A minibinder for UPF0250 protein CBB94_16490

The target is UPF0250 protein CBB94_16490 from Gammaproteobacteria.

Target sequence: MRVNDGPKITFPCDYPIKVIGDGVVGLSDLVLNIASEYDDTLTADKLSERQSREGNYRSITIRFRATGEDQLALLFSALKKQDVIRMVL

Starting binder sequence: GEEEELEREFLRLSKEVLRLADRLEAFGLPDFEMMLSDQKSRIKSAVKSGMKTRAFIENLRDLAAMLSRELAEAEAQ

A model of the two together, with the target as the first chain:
């Protein structure tokens, strides 16, 4: 119960990913299409979306099924290649 | 060992990004408000849960570099 075992991650696991992109219609669909290439269980209901106060940006949270570090690295690279995606974490 | 070094780097970068984010938030730039809030929340959750990867640590490095540039630009105004 103590916190001395914090750094290890066991795959597969639910792995929340935050994506910040331009506040355009279809951002969530773009993110879903890309992430689905790396998670064959991903469906639209696993994405949630927030809009910035002035509407210039959207934040997408993905409840992604992570199966390994290589899979995550490939996903992050694919997302970062999109001009409309500003940040991934 | 190497696992302890990774843990130290994770915590160091998390703290650095949170500090930079707080400083940048003080400028009240509306384009950054949601982005900083979301990224701070994600980092705090990752620290609490211990859910981190090498890819996440690399993303923290990229984020720290970006926030440092944005902060320097805001301060030069």
């Amino acid at each position: 119960m103590r916190v001395n075992d914090g750094p290890k991650i066991t795959f597969p696991c639910d792995y929340p990913i935050k994506v910040i992109g331009d506040g355009v219609v279809g951002l969530s669909d773009l993110v879903l299409n890309i992430a689905s290439e790396y998670d064959d269980t991903l469906t639209a209901d696993k994405l949630s979306e927030r809009q910035s106060r002035e509407g210039n940006y959207r934040s997408i949270t993905i409840r992604f099924r992570a199966t390994g570090e290589d899979q995550l690295a490939l996903l992050f690279s694919a997302l970062k290649k999109q001009d409309v995606i500003r940040m991934v974490l | 060992g190497e696992e302890e070094e990774l843990e130290r780097e994770f915590l160091r970068l998390s703290k650095e990004v949170l500090r930079l984010a707080d400083r940048l938030e003080a400028f009240g730039l509306p384009d950054f408000e949601m982005m900083l809030s979301d990224q701070k929340s994600r980092i705090k959750s990752a620290v609490k849960s211990g859910m981190k990867t090498r890819a996440f640590i690399e993303n923290l490095r990229d984020l720290a570099a970006m926030l440092s540039r944005e902060l320097a630009e805001a301060e030069a105004q």

All structures and outcomes here are computed predictions, and none has been measured in an assay.

The first variant changes binder aspartate 62 to asparagine, and the predicted outcome is a loss against the template, meaning the best design so far, here the starting one. Asp62, in the third helix, forms a salt bridge with target Lys80. Asparagine is similar in size but neutral, and it rests against target Met87 instead. The missing charge pair is the likely cost, and Asp62 stays.

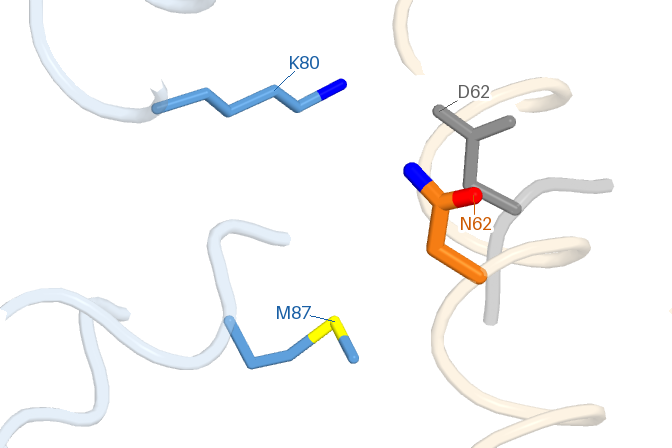
Aspartate 62 to asparagine near target Lys80 and Met87, with the old side chain in gray, the new one in orange and target residues in blue. The close-ups each come from a single predicted structure, whose polar contacts are dashed; the text goes by what most predictions agree on, which may be fewer bonds.

Changing glutamate 3 to aspartate leaves the binder's modelled hold on the target about as it was. Glu3, in the first helix, lies against target Pro7, while the shorter acid pairs with target Lys8. A salt bridge this close to the ends of both chains may be too exposed to add much. The template keeps Glu3.

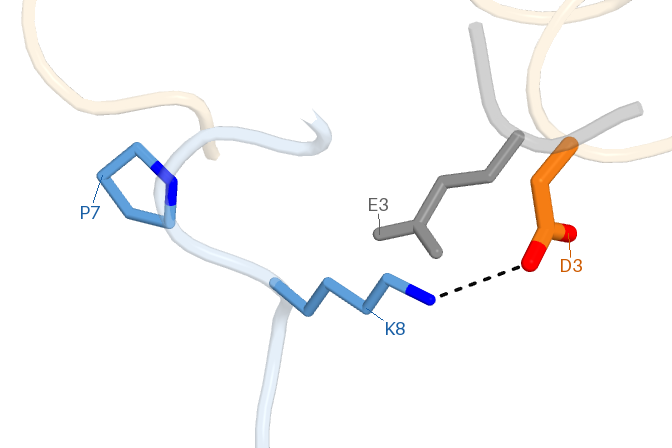
Glutamate 3 to aspartate, with target Pro7 and Lys8.

With asparagine 59 changed to tyrosine, predicted binding falls sharply. Asn59, in the binder's third helix, sits against target Phe76 and hydrogen-bonds to target Lys80. The variant yields no reliable bound arrangement, so its contacts cannot be read. A large ring plausibly does not fit where the small amide does, and Asn59 is retained.

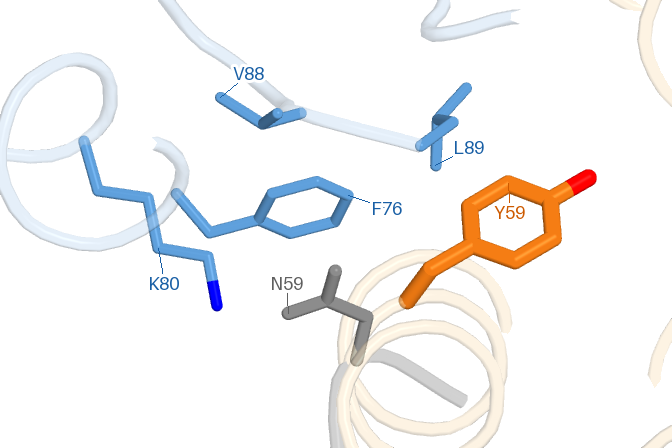
Asparagine 59 to tyrosine, with target Phe76, Lys80, Val88 and Leu89.

After leucine 60 is changed to phenylalanine, computed binding deteriorates. Leu60, also in the third helix, meets Leu89, the target's last residue, whereas the ring finds no lasting contact. Binder Ile43 loses target Leu89 too, and binder Arg42 loses its packing against target Pro16 and Lys18. The extra bulk seems to disturb the neighboring helix, so the template keeps leucine.

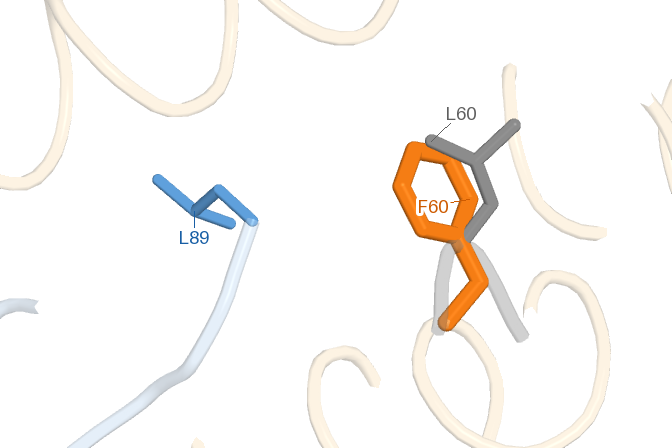
Leucine 60 to phenylalanine, with target Leu89.

The predicted outcome for threonine 53 to valine is a wash. Thr53, in the loop before the binder's third helix, nestles among target Ile9, Tyr15, Glu69 and Leu72 and hydrogen-bonds to the tyrosine. Valine has much the same shape without the hydroxyl, and it loses Tyr15 while keeping the others. Filling the space appears to matter more than that hydrogen bond. The change is not carried forward.

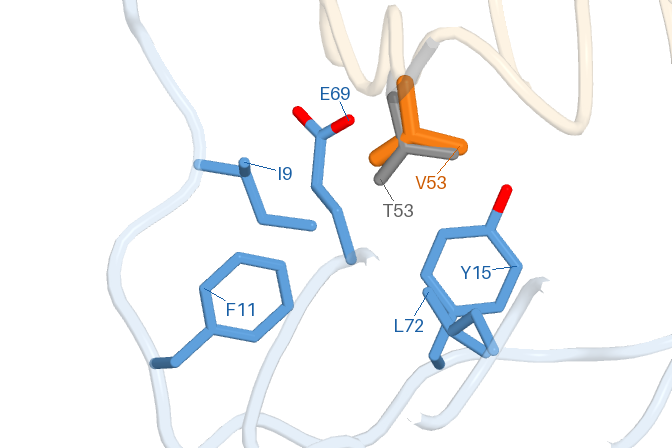
Threonine 53 to valine, with target Ile9, Phe11, Tyr15, Glu69 and Leu72.

Changing glutamate 33 to proline leaves the expected grip essentially the same. Glu33, near the start of the second helix, forms a salt bridge with target Arg53. Proline makes no consistent contact, and binder Met34 loses touch with target Tyr57, Arg58 and Ser59. The salt bridge looks dispensable, and proline is often tolerated in a helix's first turn. Glu33 remains in the template.

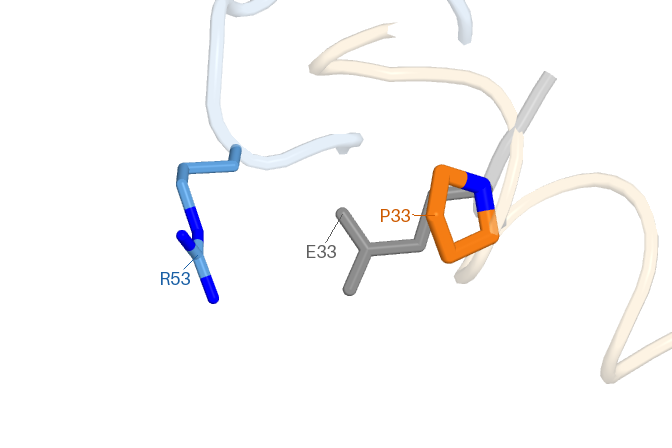
Glutamate 33 to proline, with target Arg53.

For methionine 35 to leucine, predicted binding moves neither up nor down. Met35, in the second helix, covers target Ile20 and Met87. Leucine keeps Ile20 and trades Met87 for target Tyr57, which binder Phe32 now also touches. One nonpolar side chain seems to serve about as well as the other, and the template is unchanged.

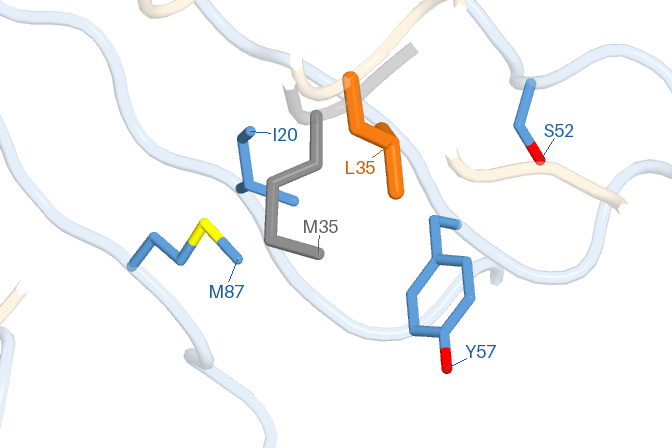
Methionine 35 to leucine, with target Ile20, Ser52, Tyr57 and Met87.

After arginine 42 is changed to glutamine, modelled binding improves greatly. Arg42, in the second helix, hydrogen-bonds to the backbone of target Pro16 and lies against that residue and target Lys18 and Leu89. Glutamine still touches Lys18 and Leu89, and it hydrogen-bonds to the backbones of both Pro16 and Leu89. Its amide can donate as well as accept, which probably suits this site, and it removes a positive charge from beside Lys18. Binder Ser49 and Gly50 also gain backbone hydrogen bonds with target Ile9, although binder Thr53 loses target Tyr15. This variant becomes the template.

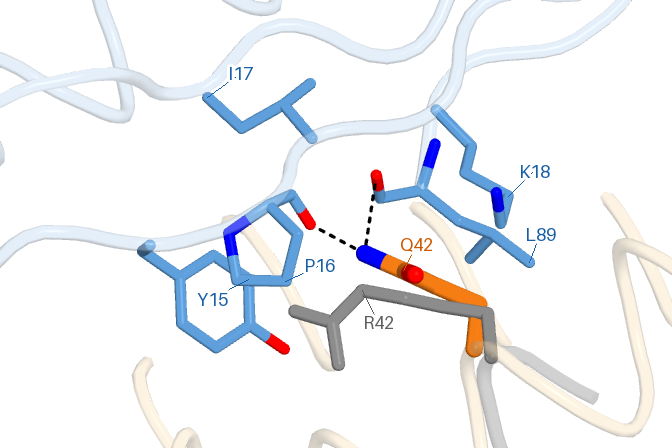
Arginine 42 to glutamine, with target Tyr15, Pro16, Ile17, Lys18 and Leu89.

The computed outcome for aspartate 38 to tyrosine is a large loss. In the new template, Asp38 of the second helix touches target Lys18, forms a salt bridge with target Arg50 and hydrogen-bonds to target Ser59. With tyrosine, no trustworthy complex emerges. The change removes an acid from between basic side chains and adds considerable bulk, and either could be responsible. Asp38 stays.

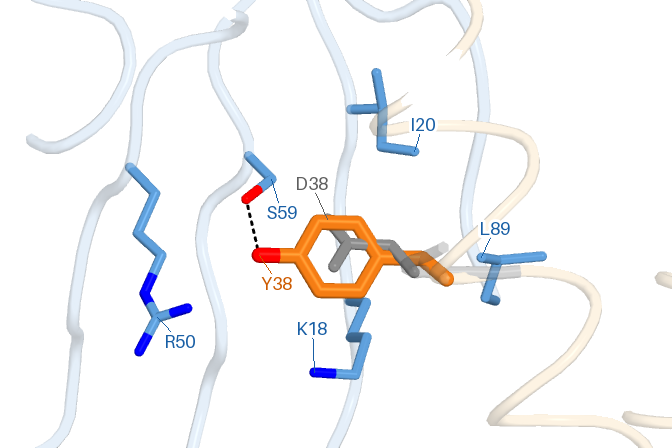
Aspartate 38 to tyrosine, with target Lys18, Ile20, Arg50, Ser59 and Leu89.

Changing methionine 35 to proline tightens the predicted hold. In this template Met35 contacts target Ile20 and Tyr57, and proline does the same. The gains lie in the preceding loop, where binder Asp31 makes new hydrogen bonds to the backbone of target Arg53, Gly55 and Asn56, while a few contacts elsewhere drop away. Proline may set the start of the second helix in a way that helps Asp31 reach that target loop, though this is tentative. The variant becomes the template, carrying Pro35 and Gln42.

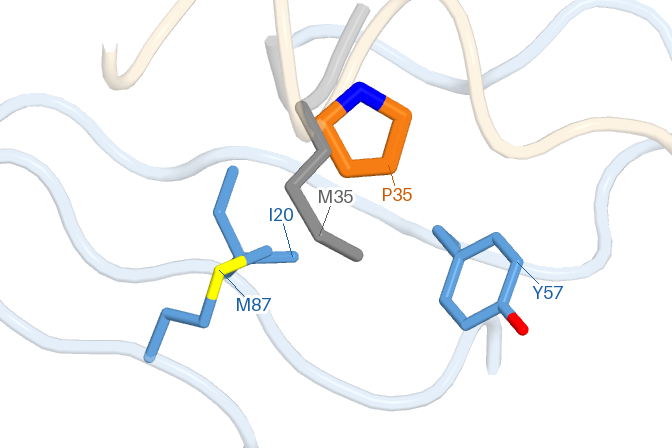
Methionine 35 to proline, with target Ile20, Tyr57 and Met87.

With glutamine 42 changed to isoleucine, expected binding goes down. Isoleucine still lies against target Lys18 and Leu89, but its side chain cannot make glutamine's hydrogen bonds to the backbone of target Pro16 and Leu89. A new salt bridge between binder Asp38 and target Lys18 does not make up the difference. This suggests that the site rewards hydrogen bonding beyond simple packing, and Gln42 is kept.

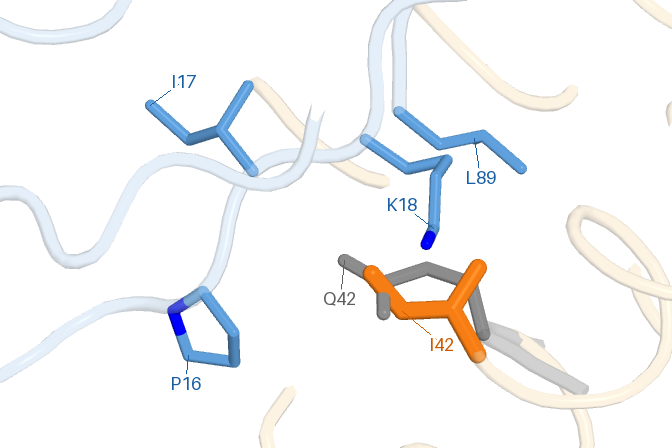
Glutamine 42 to isoleucine, with target Pro16, Ile17, Lys18 and Leu89.

After glutamate 7 is changed to arginine, predicted binding remains comparable. Glu7, in the first helix, has no persistent contact with the target, and arginine only grazes target Asp5. The position seems too peripheral for even a charge reversal to register. The template keeps Glu7.

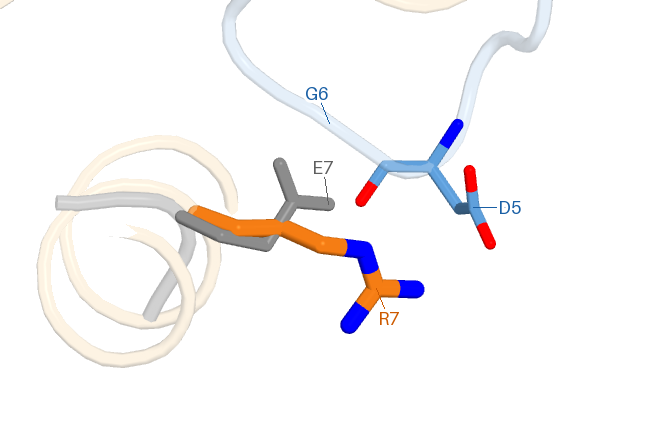
Glutamate 7 to arginine, with target Asp5 and Gly6.

The modelled outcome for proline 35 to leucine is a draw. Both side chains contact target Ile20 and Tyr57. With leucine, binder Ser49 and Gly50 regain backbone hydrogen bonds to target Ile9, while binder Phe32 loses target Tyr57 and Met87. Since leucine matches methionine in one template and proline in another, proline's advantage is probably modest and cannot be firmly assigned to its rigid ring. Pro35 stays.

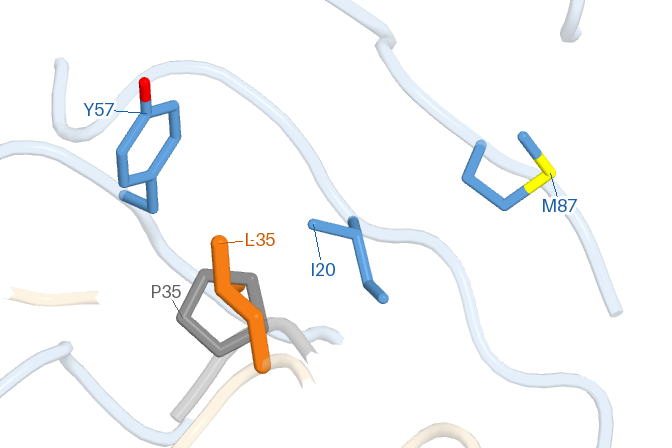
Proline 35 to leucine, with target Ile20, Tyr57 and Met87.

Changing leucine 60 to asparagine leaves the predicted hold much looser. The smaller, polar side chain fails to keep contact with target Leu89. Binder Ile43 also loses Leu89, and binder Gln39 loses target Ile20 and Met87. Leucine likely completes a nonpolar cluster between the binder's helices and the target's end, which an amide cannot do. The change is dropped.

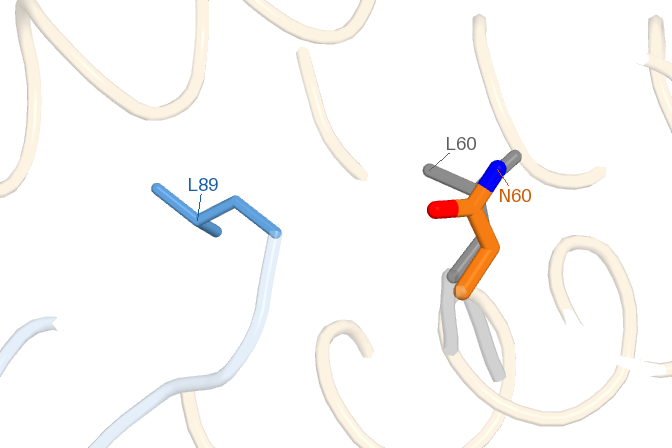
Leucine 60 to asparagine, with target Leu89.

For proline 30 to isoleucine, computed binding drops steeply. Pro30, in the loop before the second helix, only brushes target Tyr57, and isoleucine has no stable contact, so direct packing hardly explains the result. Binder Asp31 does lose its hydrogen bond to the backbone of target Gly55, and binder Met34 loses target Arg58. Proline may shape the loop that presents these neighbors, and it is retained.

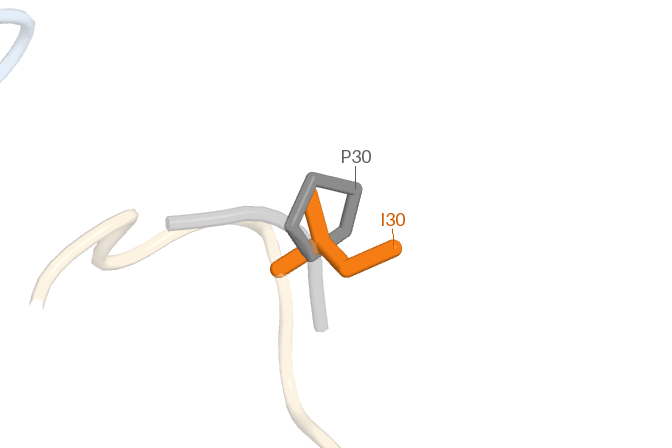
Proline 30 to isoleucine, with no target residue near enough to be drawn.

When leucine 60 is changed to phenylalanine in the current template, predicted binding deteriorates severely. Again both this position and binder Ile43 lose target Leu89, and now binder Gln42 also loses its hydrogen bond to that residue's backbone. New contacts from binder Phe56 to target Tyr15 and Phe76 do not compensate. Together with asparagine, this suggests that position 60 needs leucine's size and shape as well as its nonpolar character. Leu60 stays.

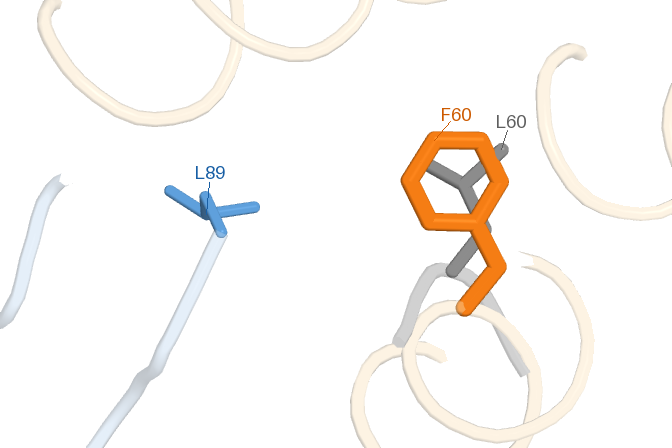
Leucine 60 to phenylalanine in the template carrying Pro35 and Gln42, with target Leu89.

The expected outcome for methionine 66 to alanine is a heavy loss. Met66, in the third helix, lies against target Met87, which alanine's methyl group scarcely reaches. Shortening the side chain probably opens a gap in the nonpolar cover over that residue, and it may also weaken the binder's own packing. The template keeps Met66.

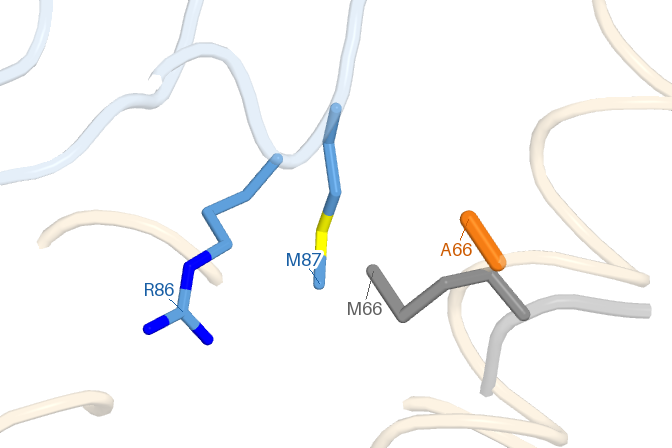
Methionine 66 to alanine, with target Arg86 and Met87.

Changing phenylalanine 32 to tyrosine leaves the modelled hold much as before. Phe32, at the start of the second helix, touches target Tyr57 and Met87. Tyrosine keeps only Tyr57, while binder Lys52 gains a hydrogen bond to the backbone of target Pro7. The added hydroxyl appears to be tolerated without benefit, and Phe32 stays.

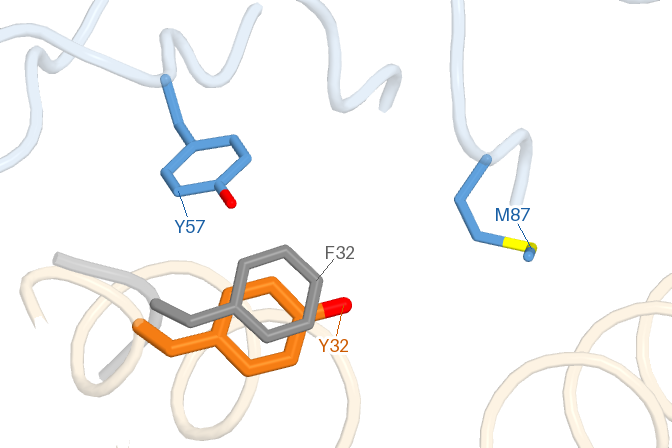
Phenylalanine 32 to tyrosine, with target Tyr57 and Met87.

The best design overall carries arginine 42 to glutamine and methionine 35 to proline. It is predicted to bind far better than the starting design, and its interface is modelled with confidence.

Final binder sequence: GEEEELEREFLRLSKEVLRLADRLEAFGLPDFEMPLSDQKSQIKSAVKSGMKTRAFIENLRDLAAMLSRELAEAEAQ

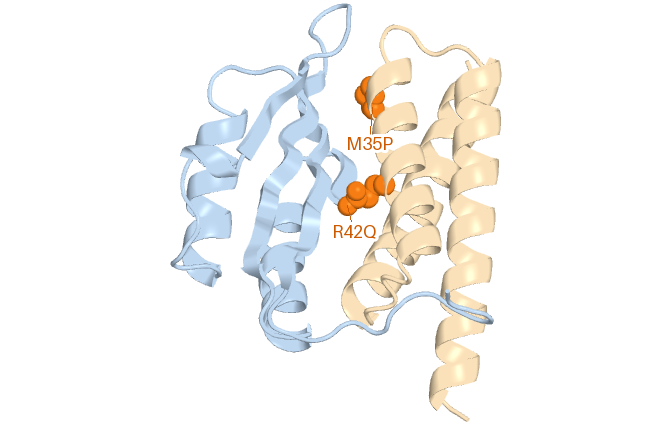
The whole final complex, with the target in pale blue, the binder in pale orange and the side chains that differ from the start as orange spheres.

The predictions favor a binder that closely surrounds the target's final strand. Binder Ile43, Phe56 and Leu60 pack around target Leu89, and binder Leu63 and Met66 cover target Met87. Position 60 does best with leucine, and position 66 appears to need a long nonpolar side chain. At binder position 42, the neutral amide of glutamine, bonding to the backbone of target Pro16 and Leu89, is preferred to both arginine and isoleucine.

Around that core, the predictions favor small polar residues: binder Asp38 facing target Arg50 and Ser59, and binder Asn59 and Asp62 facing target Lys80. Binder Asp31 engages the target loop from Ser52 to Asn56, apparently supported by binder Pro30. Binder position 35 suits proline or leucine against target Ile20 and Tyr57, and there is some latitude at binder positions 3, 7, 32, 33 and 53. The changes to avoid in the binder, on these predictions, are aromatic bulk at 38, 59 or 60, a polar residue at 60, loss of the charge at 62, shortening at 66 and replacement of the proline at 30.